# Tuning a nanobody against the flagellar protein FlgN

An aspartate juts from a helix of the flagellar biosynthesis protein FlgN from Piscirickettsiaceae, on a surface that mixes acidic side chains with leucines. This surface is the site for a 125-residue nanobody, whose sequence we follow through a series of substitutions.

Target sequence: MIPAVNPKDISHQLDLLLENLTLFETILDQEAIHLHKVDPDSLLALLEKKESVSEEVSNQFQKLSNSLSPNANEPLSLKELLLMESVQSLPKPIIQQLEDANMLATNCYQKNTANGVAVHALSNMNESVLGLLKGQSKSNQTYSASGKATLGKSTTQPLGKA

Starting nanobody: EVQLVESGGGLVQPGGSLRLSCAASGFIVRYFVLAWFRQAPGKEREGVSGIGVRNGDTYYADSVKGRFTISSDNAKNTVYLQMNSLRPEDTAVYYCARLLITDLPSDFGNALAYWGKGTLVTVSS

A model of the two together, with the target as the first chain:
């Protein structure tokens, strides 16, 4: 059975996903800098935005996966979606959007994992200093609860402010 | 891994032209904000020009407006700075940067960034 897909609707969904993946990657890069500098005020300022954008990315991805693979029991990954013959029949600009989204999502996953490892290491080593971060403790830390971190490699660190 | 490699710097006489290139890897230029900065000896690094490639927004410092043009080639994942009517005060190390922002504000010089190694431009008789 060939799924009925509207290319304009898929392109619109991908535009929204790409916008939020770009924002999420940017937030993760900012987070990495502030972790390196151990800047707790800046980290706290990012926390709510990071959680909100992460949730929106997840929702948009689930909607996209459901649109492209309605018969799947679980949402397919962007890489898995790109392997589908029906998806490869879509207009080339949409395939390019999917490829770009896959690259951005992969970068976000790797960066979020690396940042989660850094947060955990910092909390364990400097708990007295970090205890002042908005009253954070192991029971209160959003990074450790939300991280579900797997070990990953971080990119080259930014040089800092322009 | 994010990398920015500048090229195209050199020695040029006043009134001459140079085109700087910034080849990017580890990210897709089209979705991010890139900029050129410069640092003359003994001076602070200053913003020269920026581009939000997705939305086409551009910025130029007042000192370079009308003389410099920022552009991108998404197929080559590269950003360019065309510098015309060069003056001795344009002498500096020019740096390509990927700014850690999603929109290009007029005060982008305070943004955190990934930086290239820089390319030297010398404007001298």
């Amino acid at each position: 059975m060939i799924p009925a897909v509207n290319p304009k609707d898929i392109s619109h969904q991908l535009d929204l996903l790409l916008e939020n993946l770009t924002l999420f990657e940017t937030i993760l890069d900012q987070e990495a800098i502030h972790l390196h500098k151990v800047d707790p005020d800046s980290l706290l300022a990012l926390l709510e935005k990071k959680e909100s954008v992460s949730e929106e990315v997840s929702n948009q991805f689930q909607k996209l996966s459901n649109s492209l693979s309605p018969n799947a029991n679980e949402p397919l990954s962007l890489k898995e979606l790109l392997l589908m013959e029906s998806v490869q029949s879509l207009p080339k600009p949409i395939i390019q959007q999917l490829e770009d989204a896959n690259m951005l999502a992969t970068n976000c996953y790797q960066k979020n994992t690396a940042n989660g490892v850094a947060v955990h290491a910092l909390s364990n080593m400097n708990e007295s200093v970090l205890g002042l971060l908005k009253g954070q403790s192991k029971s209160n830390q959003t990074y450790s609860a939300s991280g579900k971190a797997t070990l990953g490699k971080s990119t080259t660190q930014p040089l800092g402010k322009a | 891994e994010v990398q920015l490699v500048e090229s195209g710097g050199g020695l040029v006489q006043p009134g001459g032209s140079l085109r700087l290139s910034c080849a990017a890897s580890g990210f897709i230029v089209r979705y991010f904000v890139l900029a050129w900065f410069r640092q003359a000896p003994g001076k602070e690094r200053e913003g020269v020009s920026g581009i939000g490639v997705r939305n086409g927004d551009t910025y130029y410092a007042d000192s370079v407006k009308g003389r410099f043009t920022i552009s991108s080639d998404n197929a080559k994942n590269t950003v360019y700075l065309q510098m015309n009517s060069l003056r001795p005060e344009d002498t500096a190390v020019y740096y390509c940067a990927r700014l850690l922002i999603t929109d290009l504000p007029s005060d982008f010089g305070n943004a955190l960034a990934y930086w290239g190694k820089g390319t030297l431009v010398t404007v001298s008789s």

All structures and outcomes here are computational predictions, not experimental measurements, with each substitution's effect inferred from a computed model of the complex. Residues are numbered sequentially along each chain, without an antibody numbering scheme.

That aspartate is the target's Asp29, which joins Glu25 in salt bridges to Arg98 of the binder's CDR3. The binder's Leu100 and Tyr114 also touch it. In CDR1, Ile28, Tyr31 and Phe32 cover a patch formed by the target's Leu18, Thr22, Asp100, Met103 and Leu104.

## Ile28Leu

When Ile28Leu is applied, binding to the target is predicted to strengthen. Both side chains rest against the target's Asp100 and Met103, and the binder settles into a shifted position. Leucine branches farther from the backbone and may fit more comfortably, though the unchanged partners leave the gain unexplained. Leu28 is carried forward.

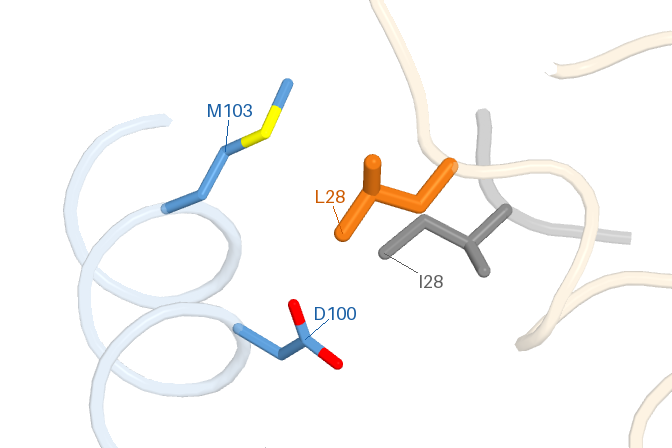
Ile28Leu beside the target's Asp100 and Met103, with the old side chain in gray, the new one in orange and target residues in blue. Only one of the repeated predictions is pictured each time, with dashes for its possible hydrogen bonds; only those that persist from model to model count as bonds in the text.

## Phe32His

In the event of Phe32His, affinity is expected to decrease. Phenylalanine lies against the target's Thr22, Glu25 and Leu104, whereas histidine makes only a hydrogen bond to Glu25. As the binder moves, its Tyr31 reaches the target's Thr22 and its Leu100 reaches Ile33. These gains apparently do not repay the lost nonpolar contact in this setting, so Phe32 stays.

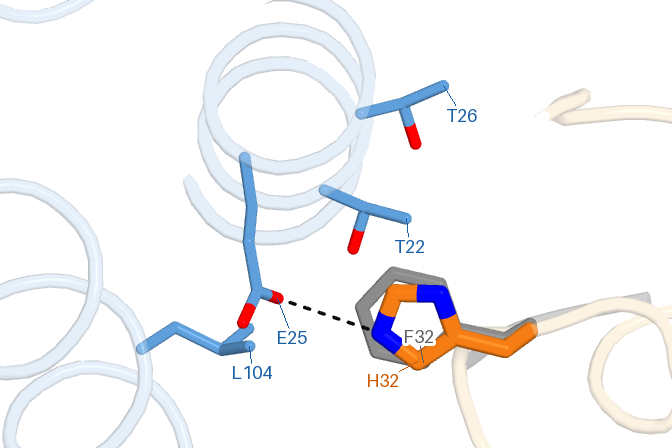
Phe32His with the target's Thr22, Glu25, Thr26 and Leu104.

## Arg98Tyr

In silico, the Arg98Tyr variant's affinity falls far below that of the best design so far. Arginine forms a salt bridge with the target's Asp29, despite lying near the positively charged Lys111. With tyrosine, the model cannot place the binder reliably. The surrounding sequence may depend on that charge pair as an anchor, and the substitution is set aside.

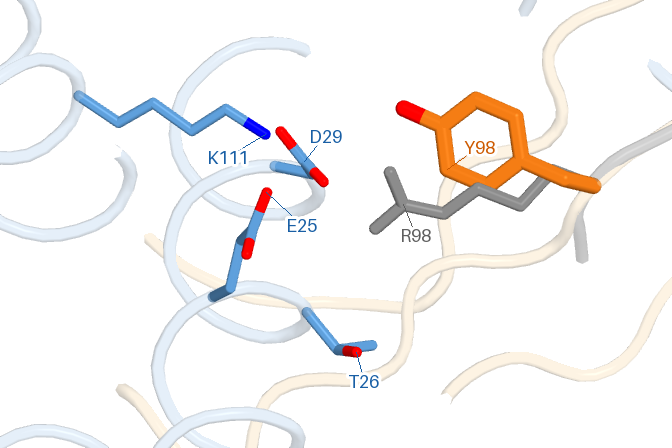
Arg98Tyr laid onto the earlier design's pose, with the target's Glu25, Thr26, Asp29 and Lys111.

## Phe108Thr

Carrying Phe108Thr, the binder is predicted to be severely impaired relative to the best design so far. Phe108 has no consistent contact with the target, yet the variant's docking becomes uncertain. The interface offers no explanation, although the ring might support the shape of CDR3. Phe108 is retained.

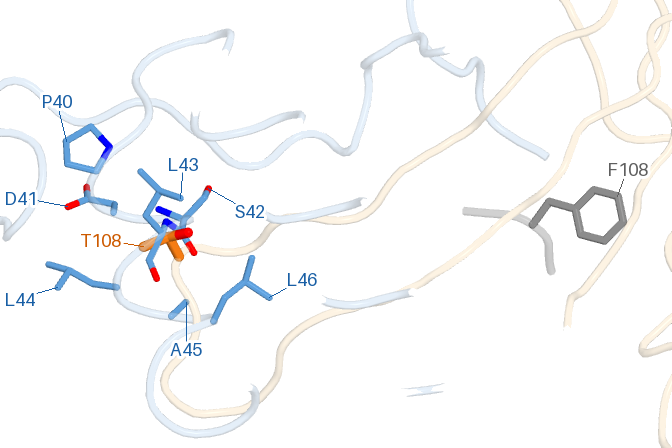
Phe108Thr laid onto the earlier design's pose, with the target's Pro40 through Leu46.

## Tyr31Val

The expected effect of Tyr31Val on affinity is strongly detrimental. Tyrosine touches the target's Leu18, Asp100 and Leu104 and hydrogen-bonds to Asp100. Valine leaves no dependable binding arrangement, probably because it is too short to span the patch and has no hydroxyl. Tyr31 stays.

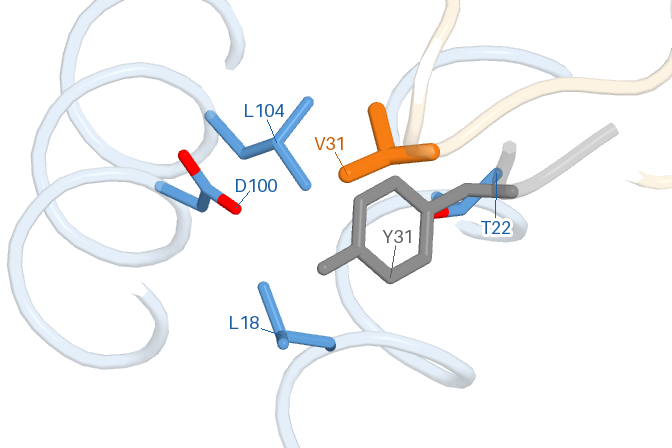
Tyr31Val with the target's Leu18, Thr22, Asp100 and Leu104.

## Leu28Glu

When Leu28Glu is applied, modelled binding weakens sharply. Leucine sits against the target's Asp100 and Met103, while the glutamate variant cannot be positioned with confidence. A carboxylate here would likely repel the aspartate and make a poor neighbour for methionine. Leu28 is kept.

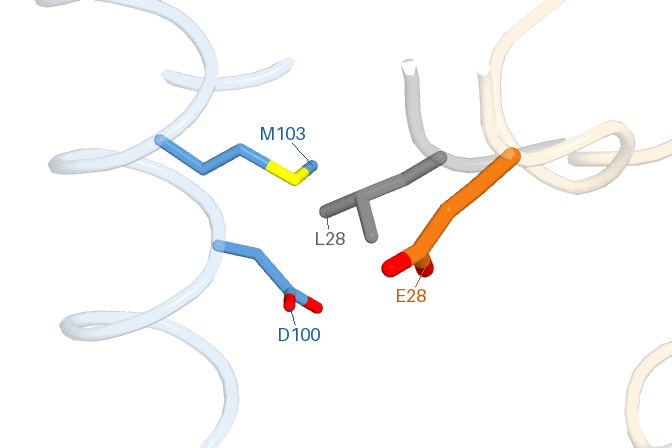
Leu28Glu with the target's Asp100 and Met103.

## Gly109Pro

With Gly109Pro, affinity is predicted to drop. Neither residue touches the target consistently, but the binder shifts and its Leu100 no longer nestles against the target's Gln30. Proline restricts the backbone, so it may bend CDR3 in a way that is felt farther along the loop. Gly109 remains.

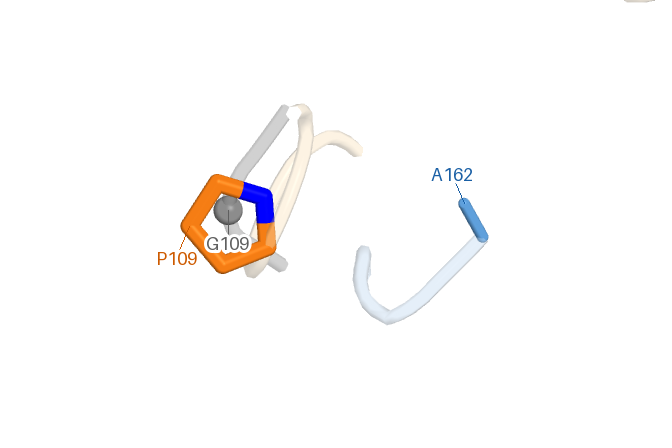
Gly109Pro with the target's Ala162.

## Phe32His, Thr102Met and Asn110Gly

In silico, the variant with Phe32His, Thr102Met and Asn110Gly is about level in affinity with the best design so far. His32 again trades ring contacts for a hydrogen bond to the target's Glu25. Thr102 touches the target's Leu23, and the longer methionine adds Thr22. Position 110 has no lasting target contact with either residue. In the shifted complex, the binder's Tyr31 gains the target's Thr22, while its Arg54 loses a salt bridge to Asp15.

Since Phe32His alone is predicted to be unfavorable, the other two substitutions appear to compensate, but their shares cannot be separated. The variant is not adopted.

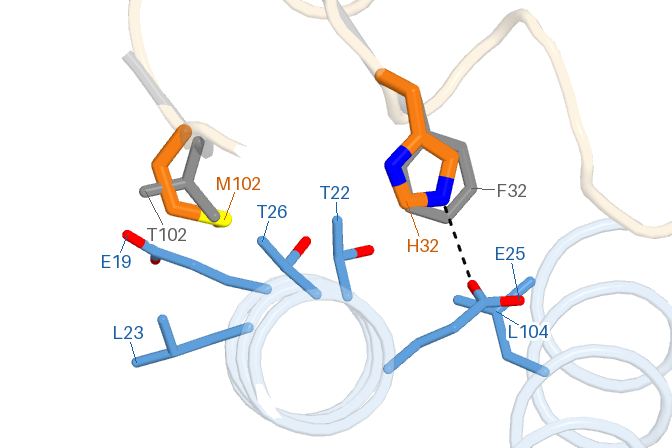
Phe32His and Thr102Met with the target's Glu19, Thr22, Leu23, Glu25, Thr26 and Leu104.

## Ile101Thr

Carrying Ile101Thr, the binder is predicted to bind better than the best design so far. Old and new side chains both merely graze the target's Thr26, so direct contacts do not account for the gain. The binder does shift, and a smaller, more polar residue may let CDR3 seat differently. Thr101 is carried forward alongside Leu28.

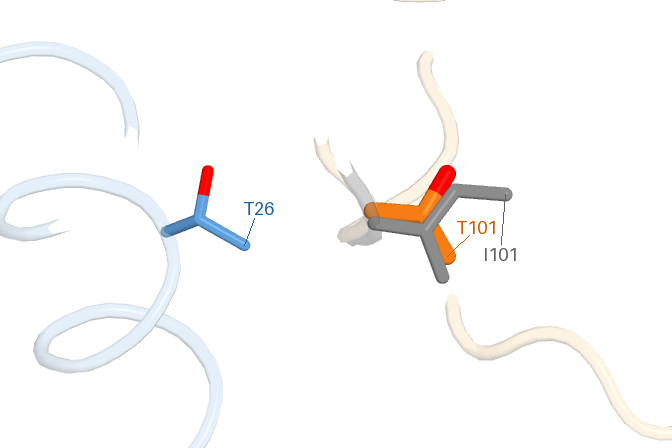
Ile101Thr with the target's Thr26.

## Tyr31Asn

The computed effect of Tyr31Asn on affinity is heavily detrimental. Tyrosine's contacts with the target's Leu18, Asp100 and Leu104 give way to a complex the model cannot settle. Asparagine can donate a hydrogen bond, but it lacks the ring's reach and broad nonpolar face. Together with the valine result, this suggests that size matters here. Tyr31 is retained.

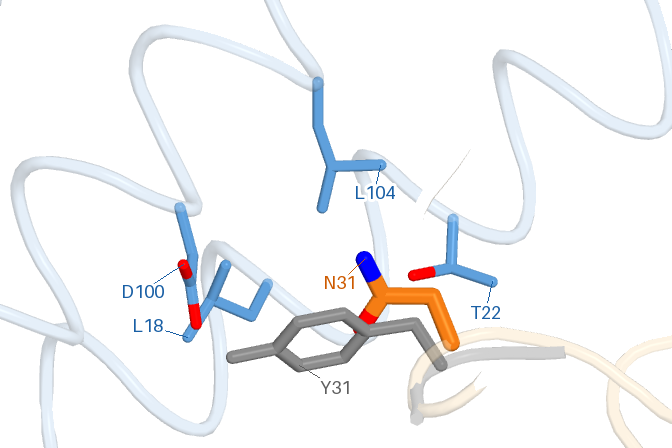
Tyr31Asn laid onto the earlier design's pose, with the target's Leu18, Thr22, Asp100 and Leu104.

## Phe32His with Thr101 in place

When Phe32His is applied to the design containing Thr101, binding is expected to weaken. The binder shifts, and contacts with the target's Thr22 and Leu104 are exchanged for a hydrogen bond to Glu25. As a lone change, this again seems a poor trade, and Phe32 stays.

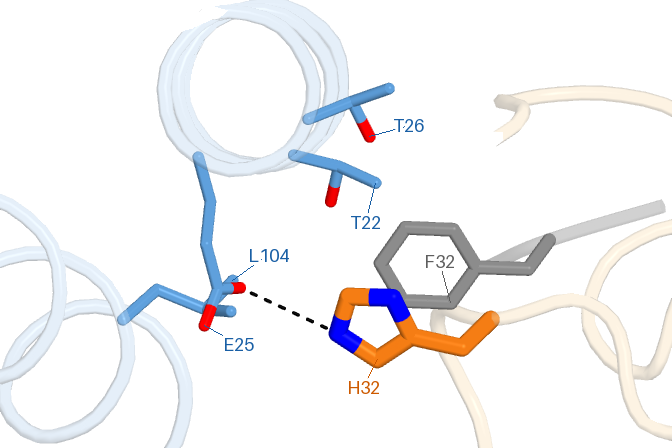
Phe32His with the target's Thr22, Glu25, Thr26 and Leu104.

## Phe32His, Arg98Tyr and Thr102Met

In the event of Phe32His, Arg98Tyr and Thr102Met together, affinity is predicted to increase. His32 leaves the target's Thr22 and Leu104 to lie against Glu25 and hydrogen-bond to it. Arg98 gives up its salt bridges to the target's Glu25 and Asp29, along with its unfavorable closeness to Lys111, and Tyr98 both touches and hydrogen-bonds to Asp29. Met102 keeps threonine's contacts with the target's Thr22 and Leu23 and extends to Glu19.

The binder also repositions. Its Gly26 backbone hydrogen-bonds to the target's Lys111, its Leu28 moves from Asp100 to Leu104, and its Leu112 gains Gln30. Hydrogen bonds from the binder's Arg54 to the target's Asp15 backbone, and from its Tyr114 to the Asp29 side chain, disappear.

Phe32His and Arg98Tyr are each unfavorable alone in the models, so their value evidently depends on context. Perhaps histidine and tyrosine divide arginine's acidic partners between them while methionine supplies nonpolar contact. No single substitution can take the credit, and all three are carried forward.

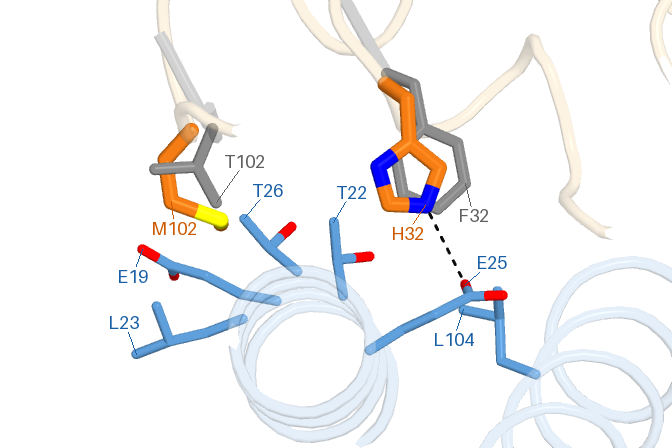
Thr102Met and Phe32His with the target's Glu19, Thr22, Leu23, Glu25, Thr26 and Leu104.

## Tyr98His

In silico, the Tyr98His variant's affinity is roughly on par with the best design so far. Histidine only brushes the target's Asp29, losing tyrosine's hydrogen bond. The binder's Tyr114 switches its own bond from the backbone of Asp29 to the side chain and lets go of the target's Ile33, while the binder's Leu28 regains the target's Asp100. These adjustments may offset the loss. Without a clear gain, Tyr98 stays.

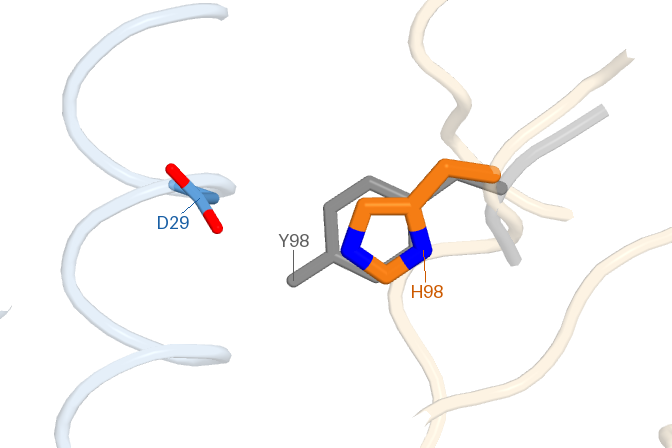
Tyr98His with the target's Asp29.

## Tyr31Phe, Leu112Ala and Tyr114Lys

Carrying Tyr31Phe, Leu112Ala and Tyr114Lys, the binder is expected to bind less well than the best design so far. Phe31 still covers the target's Leu18, Asp100 and Leu104, but loses Thr22 and the hydrogen bond to Asp100. Ala112 gives up leucine's contacts with the target's Gln30, Ile33 and His34. Lys114 keeps the target's Ile33 but drops tyrosine's contact and backbone hydrogen bond with Asp29, forming no salt bridge in return. Any of these losses could contribute, and none of the substitutions is kept.

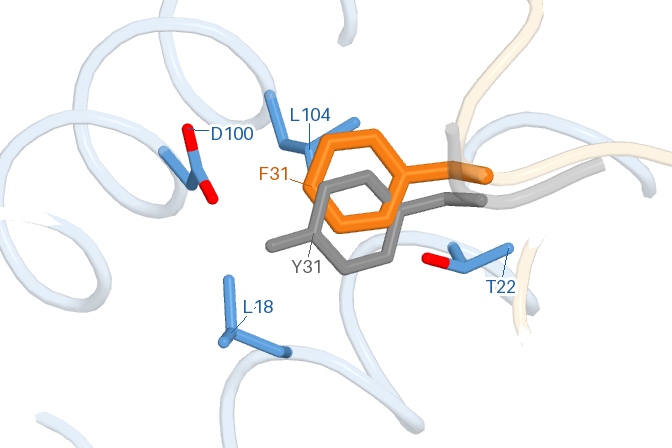
Tyr31Phe with the target's Leu18, Thr22, Asp100 and Leu104.

## Tyr98Ile

The predicted effect of Tyr98Ile on affinity is detrimental. Isoleucine cannot hydrogen-bond to the target's Asp29 and makes no lasting target contact. As the binder shifts, its Leu28 regains the target's Asp100, and its His32 leans on Thr22 in place of Glu25. Its Tyr114 loses both Ile33 and the Asp29 backbone bond. Unlike the histidine variant, this one gains no replacement bond to Asp29, which may explain the difference. Tyr98 remains.

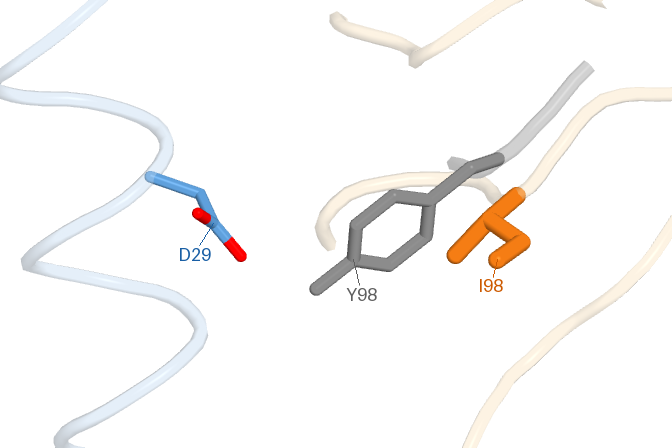
Tyr98Ile with the target's Asp29.

## What FlgN wants from a binder

The best design overall combines Ile28Leu, Phe32His, Arg98Tyr, Ile101Thr and Thr102Met. Its interface is modelled with confidence, and its predicted binding is far better than that of the starting nanobody.

Final nanobody: EVQLVESGGGLVQPGGSLRLSCAASGFLVRYHVLAWFRQAPGKEREGVSGIGVRNGDTYYADSVKGRFTISSDNAKNTVYLQMNSLRPEDTAVYYCAYLLTMDLPSDFGNALAYWGKGTLVTVSS

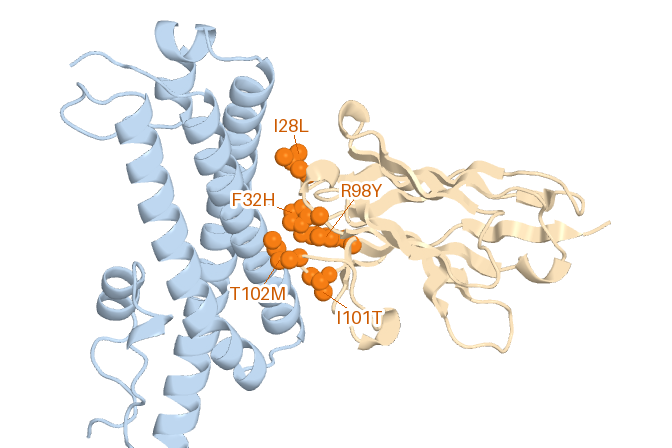
The whole final complex, with the target in pale blue, the binder in pale orange and side chains that differ from the start as orange spheres.

In CDR1, the predictions favor leucine at position 28, against the target's Met103 and Leu104. They also favor a large aromatic at 31, where tyrosine spans the target's Leu18, Thr22 and Leu104 and bonds to Asp100.

For the target's acidic Glu25 and Asp29, the models favor polar partners chosen as a set. The binder's His32 and Tyr98 serve well together when Met102 lies across the target's Glu19, Thr22 and Leu23, and histidine does about as well at 98. Elsewhere in CDR3, threonine is preferred to isoleucine at 101. The binder's Leu100, Leu112 and Tyr114 provide the bulk that covers the target's Asp29, Gln30, Ile33 and His34.

The predictions argue against an acid at binder position 28, a small side chain at 31, isoleucine at 98, and introducing His32 or Tyr98 alone. They also favor keeping Phe108 and Gly109, which appear to matter even without steady contact with the target.